Designing an antibody Fv against a Bacteroidales acyltransferase

The target is an acyltransferase from Bacteroidales, possibly a single domain of it, whose residues are written without a prefix: MVIQKQSLKTAVEGIFIGKDVWIGAQCSILKGAKINNGAVIGAQSLVNKEIPSYAVAFGTPAEVKSYRK

The starting Fv has heavy (H:) and light (L:) chains, each numbered sequentially: VH: EVQLLESGGGLVQPGGSLRLSCAASGFTFSSYNMAWVRQAPGKGLEWVSLLNRDGSRPYYADSVKGRFTISRDNSKNTLFLQMNRLRVEDTAVYFCVRGRGSDIGYFYLWGRGTLVTVSS VL: DIQMTQSPSTLSASVGDRVTMTCRASQTVFNLLAWYQQKPGKAPKLLIYQASKSGSGIPSRFSGSGSGTEFTLTISSLQPDDVATYYCQQIFKTYTFGLGTKVEIK

Modelled complex:
């Protein structure tokens, strides 16, 4: 299980995390994930693909459920 | 008929152990994330633990981490909660709950609950 | 940790009244919020998810609104069957429930 805080991380071995990204507790961010600017990932989610900008996503795997704006 | 039925509650002394079971019927058990939520007598709801569909990713509230173990047997449609080193503050009705689809955290189906009393 | 504060703790109203209750989070939970109804001696039932979406089979008189840190559950016309305690729950960080609002008929 991988827990990642929101950070200024850029691409790290096939993972991209944009700006203003909010990640809940106990999420797993797997190789191939692209979490675009302003996205929100709910707790205990597994991210293994692209999450669009300003999407609110959660689940295993994480799926877009709504948008912030 | 979709149903969740908890068992295994009872009276136990502090430091003791109990194992709760939840029998599921009327749906494809292996397709759903499952969780335990508890409610101390006269109090509100507290999430305890969550386990994904294939049982590979358990999650725990900080208050039970290291003491409780969630597991499932998909061939028997059963969810378990092993509770060790029980404390008085673990006294509660324990509910088995089911998610929906990939959703995690929203609890769509609830069992009736089983009472655990931890008392000297 | 995110604290969830519900108010009022007890609400008394007449049949037919519009009632509202609030849930405040100590930090933003975006729209990752649910409401549950629990009648005495029964398990909770999901009413509202994603702040404003109705659960399956929930009467239309129940509605949710809000985002960020402040959320409201409204019962447009209180019925006797609505006597219960109502809990909010955030799912952004871990999963935290409020302490509940007990709704009574006077």

Every structure and every effect on binding described here is a computed prediction, not a measurement.

Q: Is it correct to say that the variant with H:I104T and L:Y95T is predicted to outperform the starting design?

A: Correct, and by a large margin. In CDR-H3, H:I104 only packed against Q44 and G59. Threonine keeps that packing, reaches T60 and hydrogen-bonds to the backbone of A43 and G59, so a small polar side chain seems to suit this stretch of accessible backbone. In CDR-L3, L:T95 gives up the tyrosine's hydrogen bond and packing with Q44, though H:L50 now rests against that residue. The swaps share the credit, and this variant becomes the baseline.

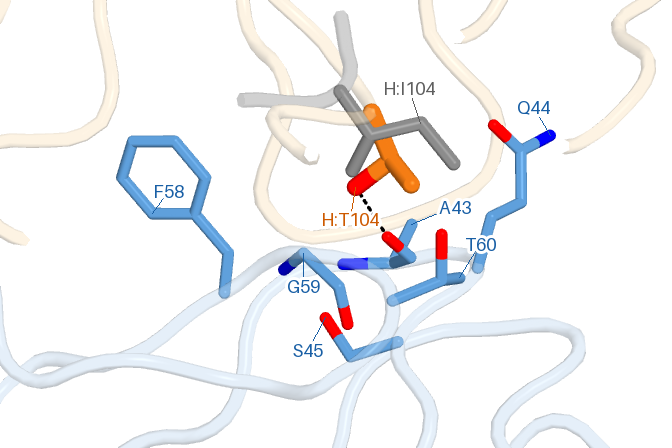
H:I104T beside target A43, Q44, G59 and T60, with the old side chain gray, the new one orange and target residues blue. Each close-up shows one of several predicted models, with close polar atoms joined by dashes; the text follows the consensus of the predictions, so the two can differ.

Q: How would H:D103S, H:Y106F and L:F92L change the binder's engagement with the target?

A: They are predicted to weaken it greatly, so the baseline stays. L:F92 in CDR-L3 lay across W22, I23, G24 and V40, whereas leucine keeps only the backbone hydrogen bond to A43. In CDR-H3, H:S103 reduces a salt bridge with K65 to a hydrogen bond, while H:F106 still meets F58. Losing the broad ring and the charge pair may both matter.

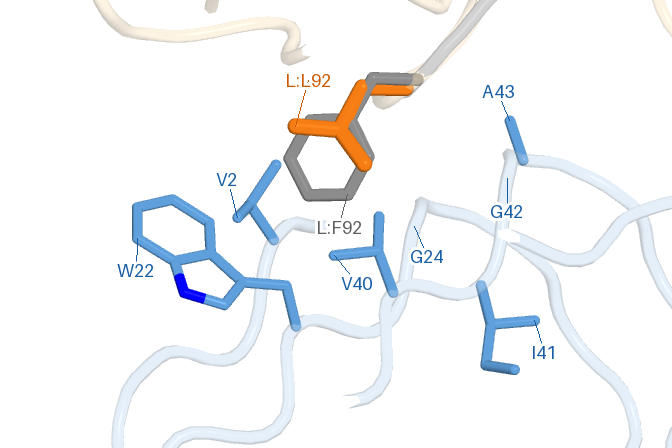
L:F92L near target W22, G24, V40 and A43.

Q: Do H:Y106N, L:N31R and L:K53V help or hurt predicted binding?

A: They hurt badly and are dropped. Asparagine only grazes F58, against which the H:Y106 ring packed. In CDR-L1, L:R31 loses the hydrogen bond to S66, and its positive charge may be unwelcome near K65 and R68. L:K53 in CDR-L2 had little contact to lose.

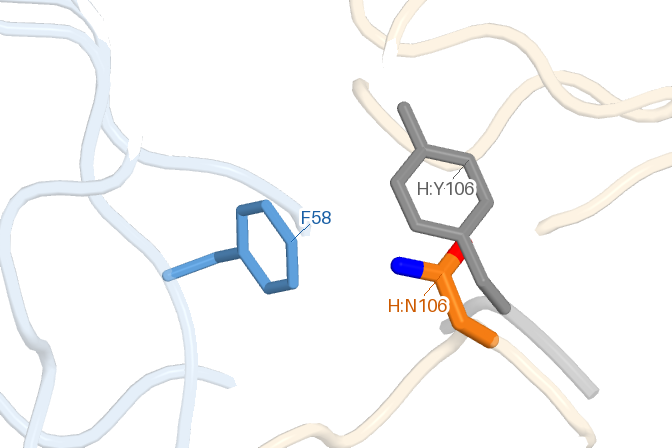
H:Y106N beside target F58.

Q: Gain, loss or no change in predicted binding from H:P58K, L:I91F and L:K93D?

A: Gain, and all three swaps enter the baseline. In CDR-L3, L:F91 keeps the backbone hydrogen bond to A43 and now meets F58 with an aromatic ring. L:D93, like the lysine, only brushes the target, but neighbouring L:F92 gains a backbone hydrogen bond to A25. Position H:58 in CDR-H2 makes no lasting contact either way. The loop may sit better, though the contacts single out no swap.

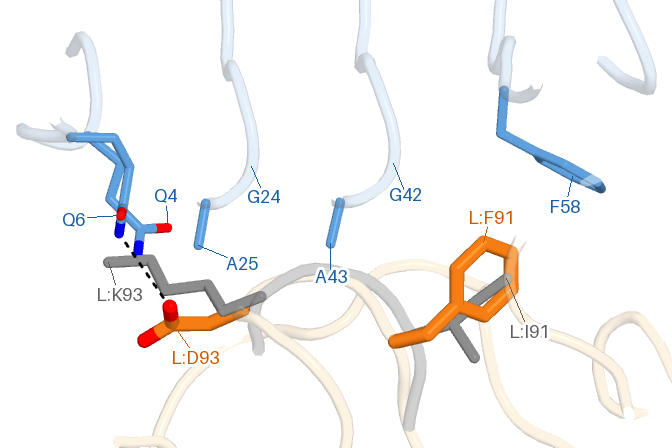
L:K93D and L:I91F near target G24, A25, A43 and F58.

Q: Is the variant with H:D103N and L:D93L expected to be affinity-enhancing, affinity-reducing or neutral?

A: Affinity-reducing, so it is set aside. H:N103 preserves the aspartate's shape and its packing on F58, but offers K65 only a neutral hydrogen bond. L:L93 gains packing against G24, while L:F30 loses R68. The missing salt bridge is a plausible cause, since lysine pairs best with an opposite charge.

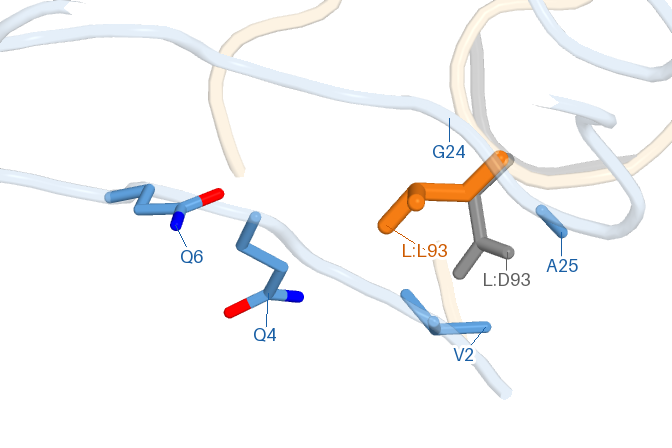
L:D93L near target G24 and A25.

Q: Would it be correct to expect H:D103Q with H:T104D to outperform the baseline?

A: Incorrect; the variant is predicted to underperform by a wide margin, and the baseline stands. H:Q103 lies against K65 without a salt bridge and leaves F58. H:D104 loses the threonine's hydrogen bonds to A43 and G59 and merely skims the surface. A charged carboxylate cannot donate a hydrogen bond as a hydroxyl can, so moving the acid one position along appears to spoil both sites.

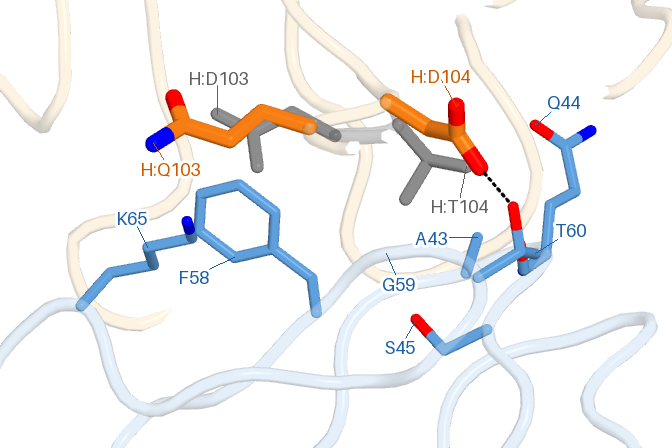
H:T104D and H:D103Q near target A43, Q44, F58, G59 and K65.

Q: What would H:D103T, H:T104L and L:F92L do to engagement with the target?

A: They are predicted to weaken it severely, and none is kept. The variant cannot be placed reliably, so its contacts are unknown. The swaps remove the charge facing K65, the hydroxyl facing A43 and G59, and the ring covering W22 and V40, which probably undermines both chains' hold at once.

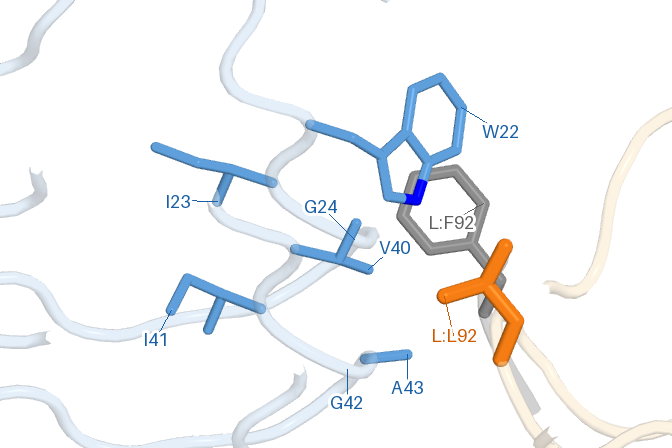
L:F92L among target W22, I23, G24 and V40.

Q: In the prediction, do H:N33D, H:Y106L and L:L32R help or hurt?

A: They hurt greatly, leaving the baseline unchanged. Again no trustworthy binding arrangement emerges. In the baseline, H:N33 of CDR-H1 hydrogen-bonds to T60, H:Y106 leans on F58, and L:L32 of CDR-L1 packs against V56 and F58. A long, charged arginine is probably a poor match for that hydrophobic patch, although its effect is not isolated.

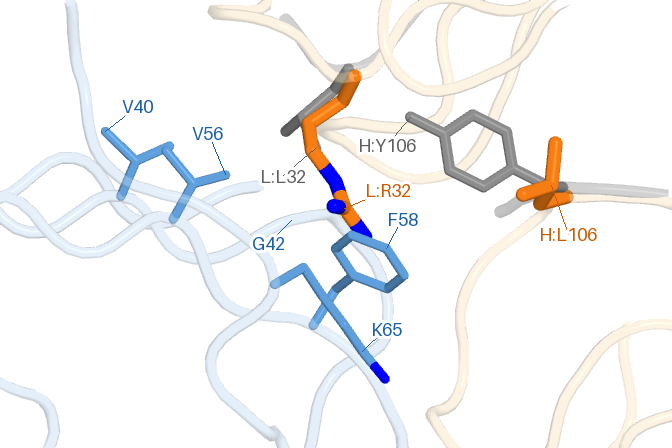
L:L32R and H:Y106L near target V56 and F58, with the variant laid onto the earlier design's pose.

Q: Should we expect gain, loss or no change from H:D103G, L:N31I and L:L32R?

A: A large predicted loss, and the variant is discarded. Its position on the target is too uncertain to read contacts from. Glycine cannot form the salt bridge to K65, isoleucine's side chain cannot hydrogen-bond to S66, and arginine again replaces the leucine that covered V56 and F58. Any of these could contribute.

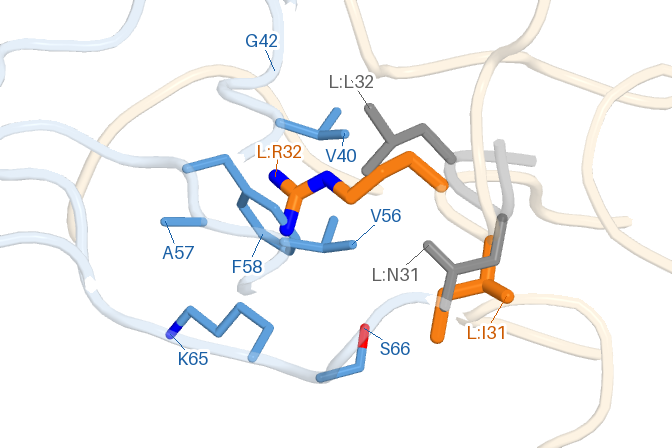
L:L32R and L:N31I near target V56, F58 and S66, with the variant superimposed on the earlier design's pose.

Q: How should the variant with H:N33D, H:R57K and L:D93T be classified for predicted affinity: enhancing, reducing or neutral?

A: Strongly affinity-reducing, so the baseline holds. H:D33 loses the hydrogen bond to T60. In CDR-H2, H:K57 keeps the arginine's charge but neither its hydrogen bond to S28 nor its packing on L46, suggesting that reach and shape count here. L:T93 gains a backbone hydrogen bond to A25, but L:F92 loses its own, and H:T104 loses its bond to G59.

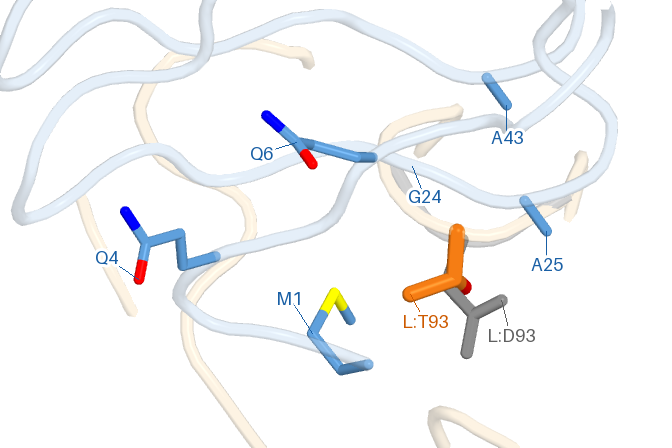
L:D93T near target G24, A25 and A43.

Q: Is it correct that the variant with H:R53K, H:Y106G and L:D93S outperforms the baseline in the prediction?

A: Incorrect; it underperforms and is not kept. H:R53 in CDR-H2 hydrogen-bonded to the T60 backbone, which the lysine does not. H:G106 leaves F58, though L:Q50 now packs there and may partly compensate. L:S93 remains a glancing contact, and the bond from L:F92 to A25 disappears.

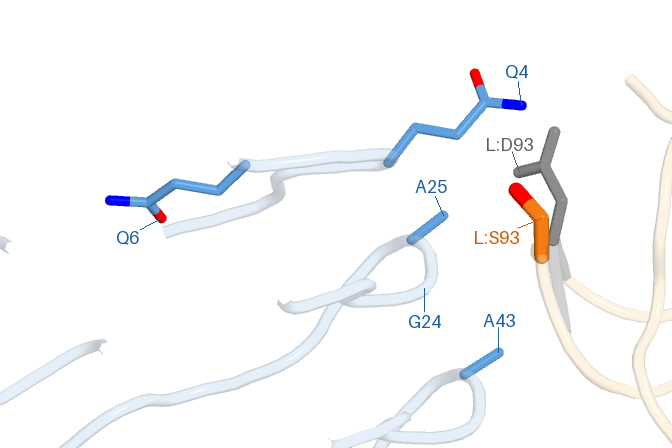
L:D93S beside target G24, A25 and A43.

Q: How are H:R57H, L:F30Y and L:T94S expected to change engagement?

A: They weaken predicted engagement sharply and are dropped. The shorter H:H57 still touches L46 but no longer hydrogen-bonds to S28. In CDR-L1, L:Y30 retains W22 and V40 but loses R68, and L:T28 comes away from W22, perhaps because the added hydroxyl repositions the ring. H:R53 also loses its bond to T60. Position L:94 in CDR-L3 is a marginal contact before and after.

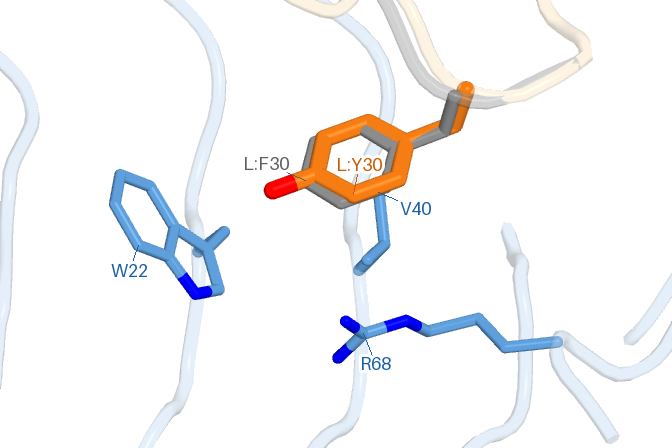
L:F30Y near target W22, V40 and R68.

Q: Are H:G99N, H:F107Y and L:N31D predicted to help or hurt?

A: They help, and this variant becomes the baseline. L:D31 keeps the hydrogen bond to S66 and adds a negative charge that may suit nearby K65 and R68, though no salt bridge appears. In CDR-H3, H:N99 makes no lasting contact and H:Y107 only brushes Q44, so their influence may be indirect. H:R53 gains a further hydrogen bond to T60, H:T104 gains one to S45, and L:Q50 packs on F58, while some packing on Q44 and L46 is lost. No swap can be credited alone.

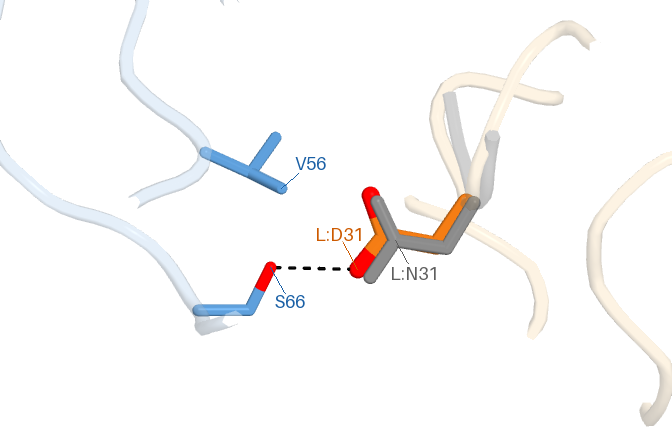
L:N31D near target V56 and S66.

Q: Do H:N33Y, H:T104S and L:Q50Y bring a predicted gain, a loss or no change?

A: A large loss, so the baseline remains. The binder shifts on the target. H:Y33 forms hydrogen bonds with T60, but H:R53 and H:S102 lose theirs. H:S104 keeps a hydroxyl yet loses the bonds to A43, S45 and G59, perhaps because threonine's methyl helped seat it. In CDR-L2, the bulkier L:Y50 gives up the glutamine's packing on F58 and hydrogen bond to S66.

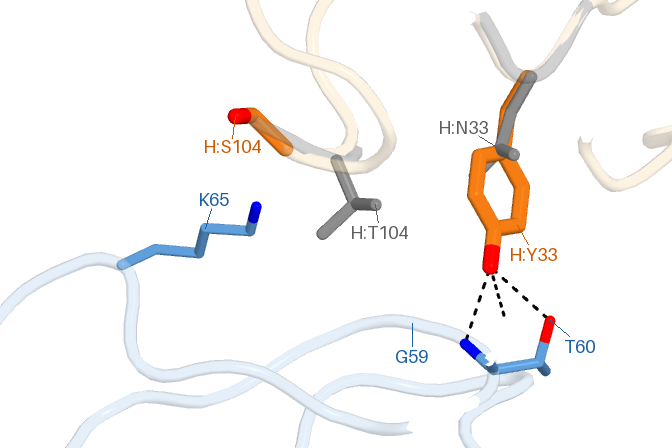
H:T104S and H:N33Y near target G59, T60 and K65, with the old binder laid onto the new pose.

Q: Would the variant with L:T28A, L:F30L and L:K53N be predicted as affinity-enhancing, affinity-reducing or neutral?

A: Affinity-reducing by a wide margin, and it is not carried forward. L:A28 loses contact with W22, and L:L30 keeps V40 but lets go of W22 and R68. L:F92 also loses I23, G24 and its bond to A43, which suggests that the two phenylalanines support each other on this patch. L:N53 gives up only a faint touch on K65.

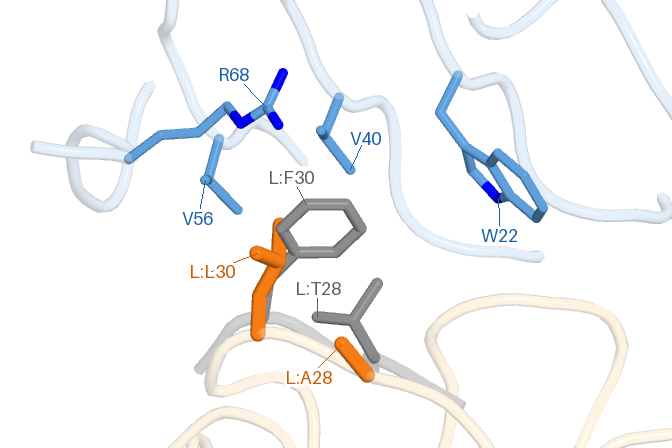
L:F30L and L:T28A near target W22, V40 and R68.

Q: Is it correct to predict that H:L50D, H:Y59F and L:F91G outperform the baseline?

A: Incorrect; the variant is predicted to fall far short and is dropped. L:G91 keeps the backbone bond to A43 but has no side chain to cover F58. In CDR-H2, H:D50 still contacts Q44 but puts a charge in a formerly nonpolar spot, while H:F59 keeps Q26 and adds Q44. H:T104 loses its bond to S45. The missing ring and a possibly buried charge are both plausible costs.

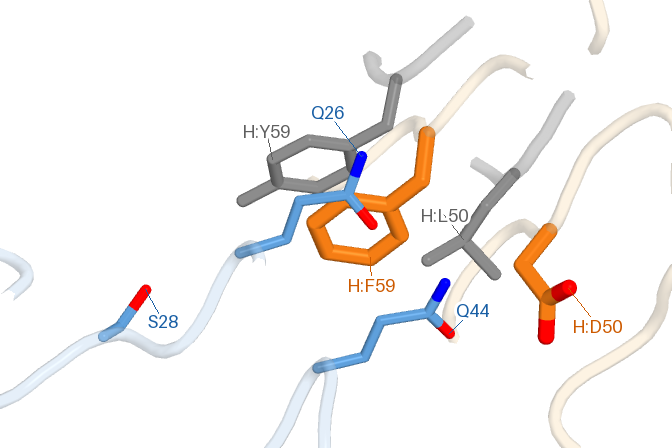
H:Y59F and H:L50D near target Q26, S28 and Q44.

The best design overall is the baseline established by H:G99N, H:F107Y and L:N31D, which also carries H:I104T, L:Y95T, H:P58K, L:I91F and L:K93D. It is predicted to bind far better than the start, with a confidently modelled interface.

Its sequence is: VH: EVQLLESGGGLVQPGGSLRLSCAASGFTFSSYNMAWVRQAPGKGLEWVSLLNRDGSRKYYADSVKGRFTISRDNSKNTLFLQMNRLRVEDTAVYFCVRNRGSDTGYYYLWGRGTLVTVSS VL: DIQMTQSPSTLSASVGDRVTMTCRASQTVFDLLAWYQQKPGKAPKLLIYQASKSGSGIPSRFSGSGSGTEFTLTISSLQPDDVATYYCQQFFDTTTFGLGTKVEIK

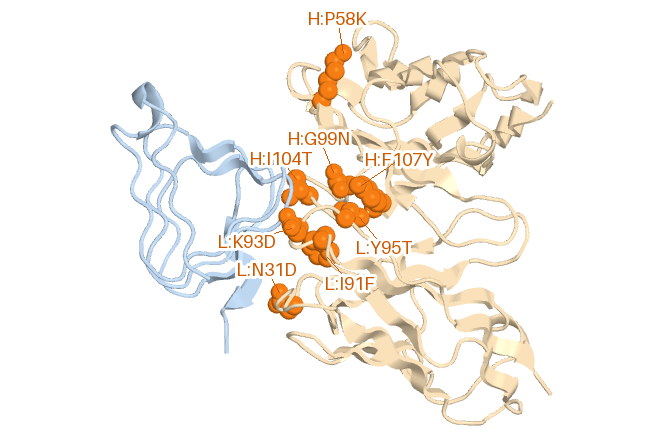
The whole final complex, with the target pale blue, the binder pale orange and the side chains that differ from the start as orange spheres.

What does this target want from a binder? Because the swaps came in groups, each preference is an inference. The predictions favor covering its hydrophobic surface with phenylalanines at L:30 and L:92 against W22 and V40, and with L:L32, L:F91 and H:Y106 around F58. At the polar sites they favor threonine at H:104 for the backbone of A43 and G59, aspartate at H:103 for K65, and a small polar or acidic residue at L:31 for S66. They also favor arginines at H:53 and H:57, reaching T60 and S28, and aspartate at L:93 in a CDR-L3 loop that hydrogen-bonds to the backbone of A25 and A43.

The predictions argue against shrinking the contacting rings, neutralizing H:D103, or placing charged side chains at L:32 or H:104. Even conservative swaps at the interface, such as arginine to lysine, threonine to serine or phenylalanine to tyrosine, lose modelled contacts and call for caution.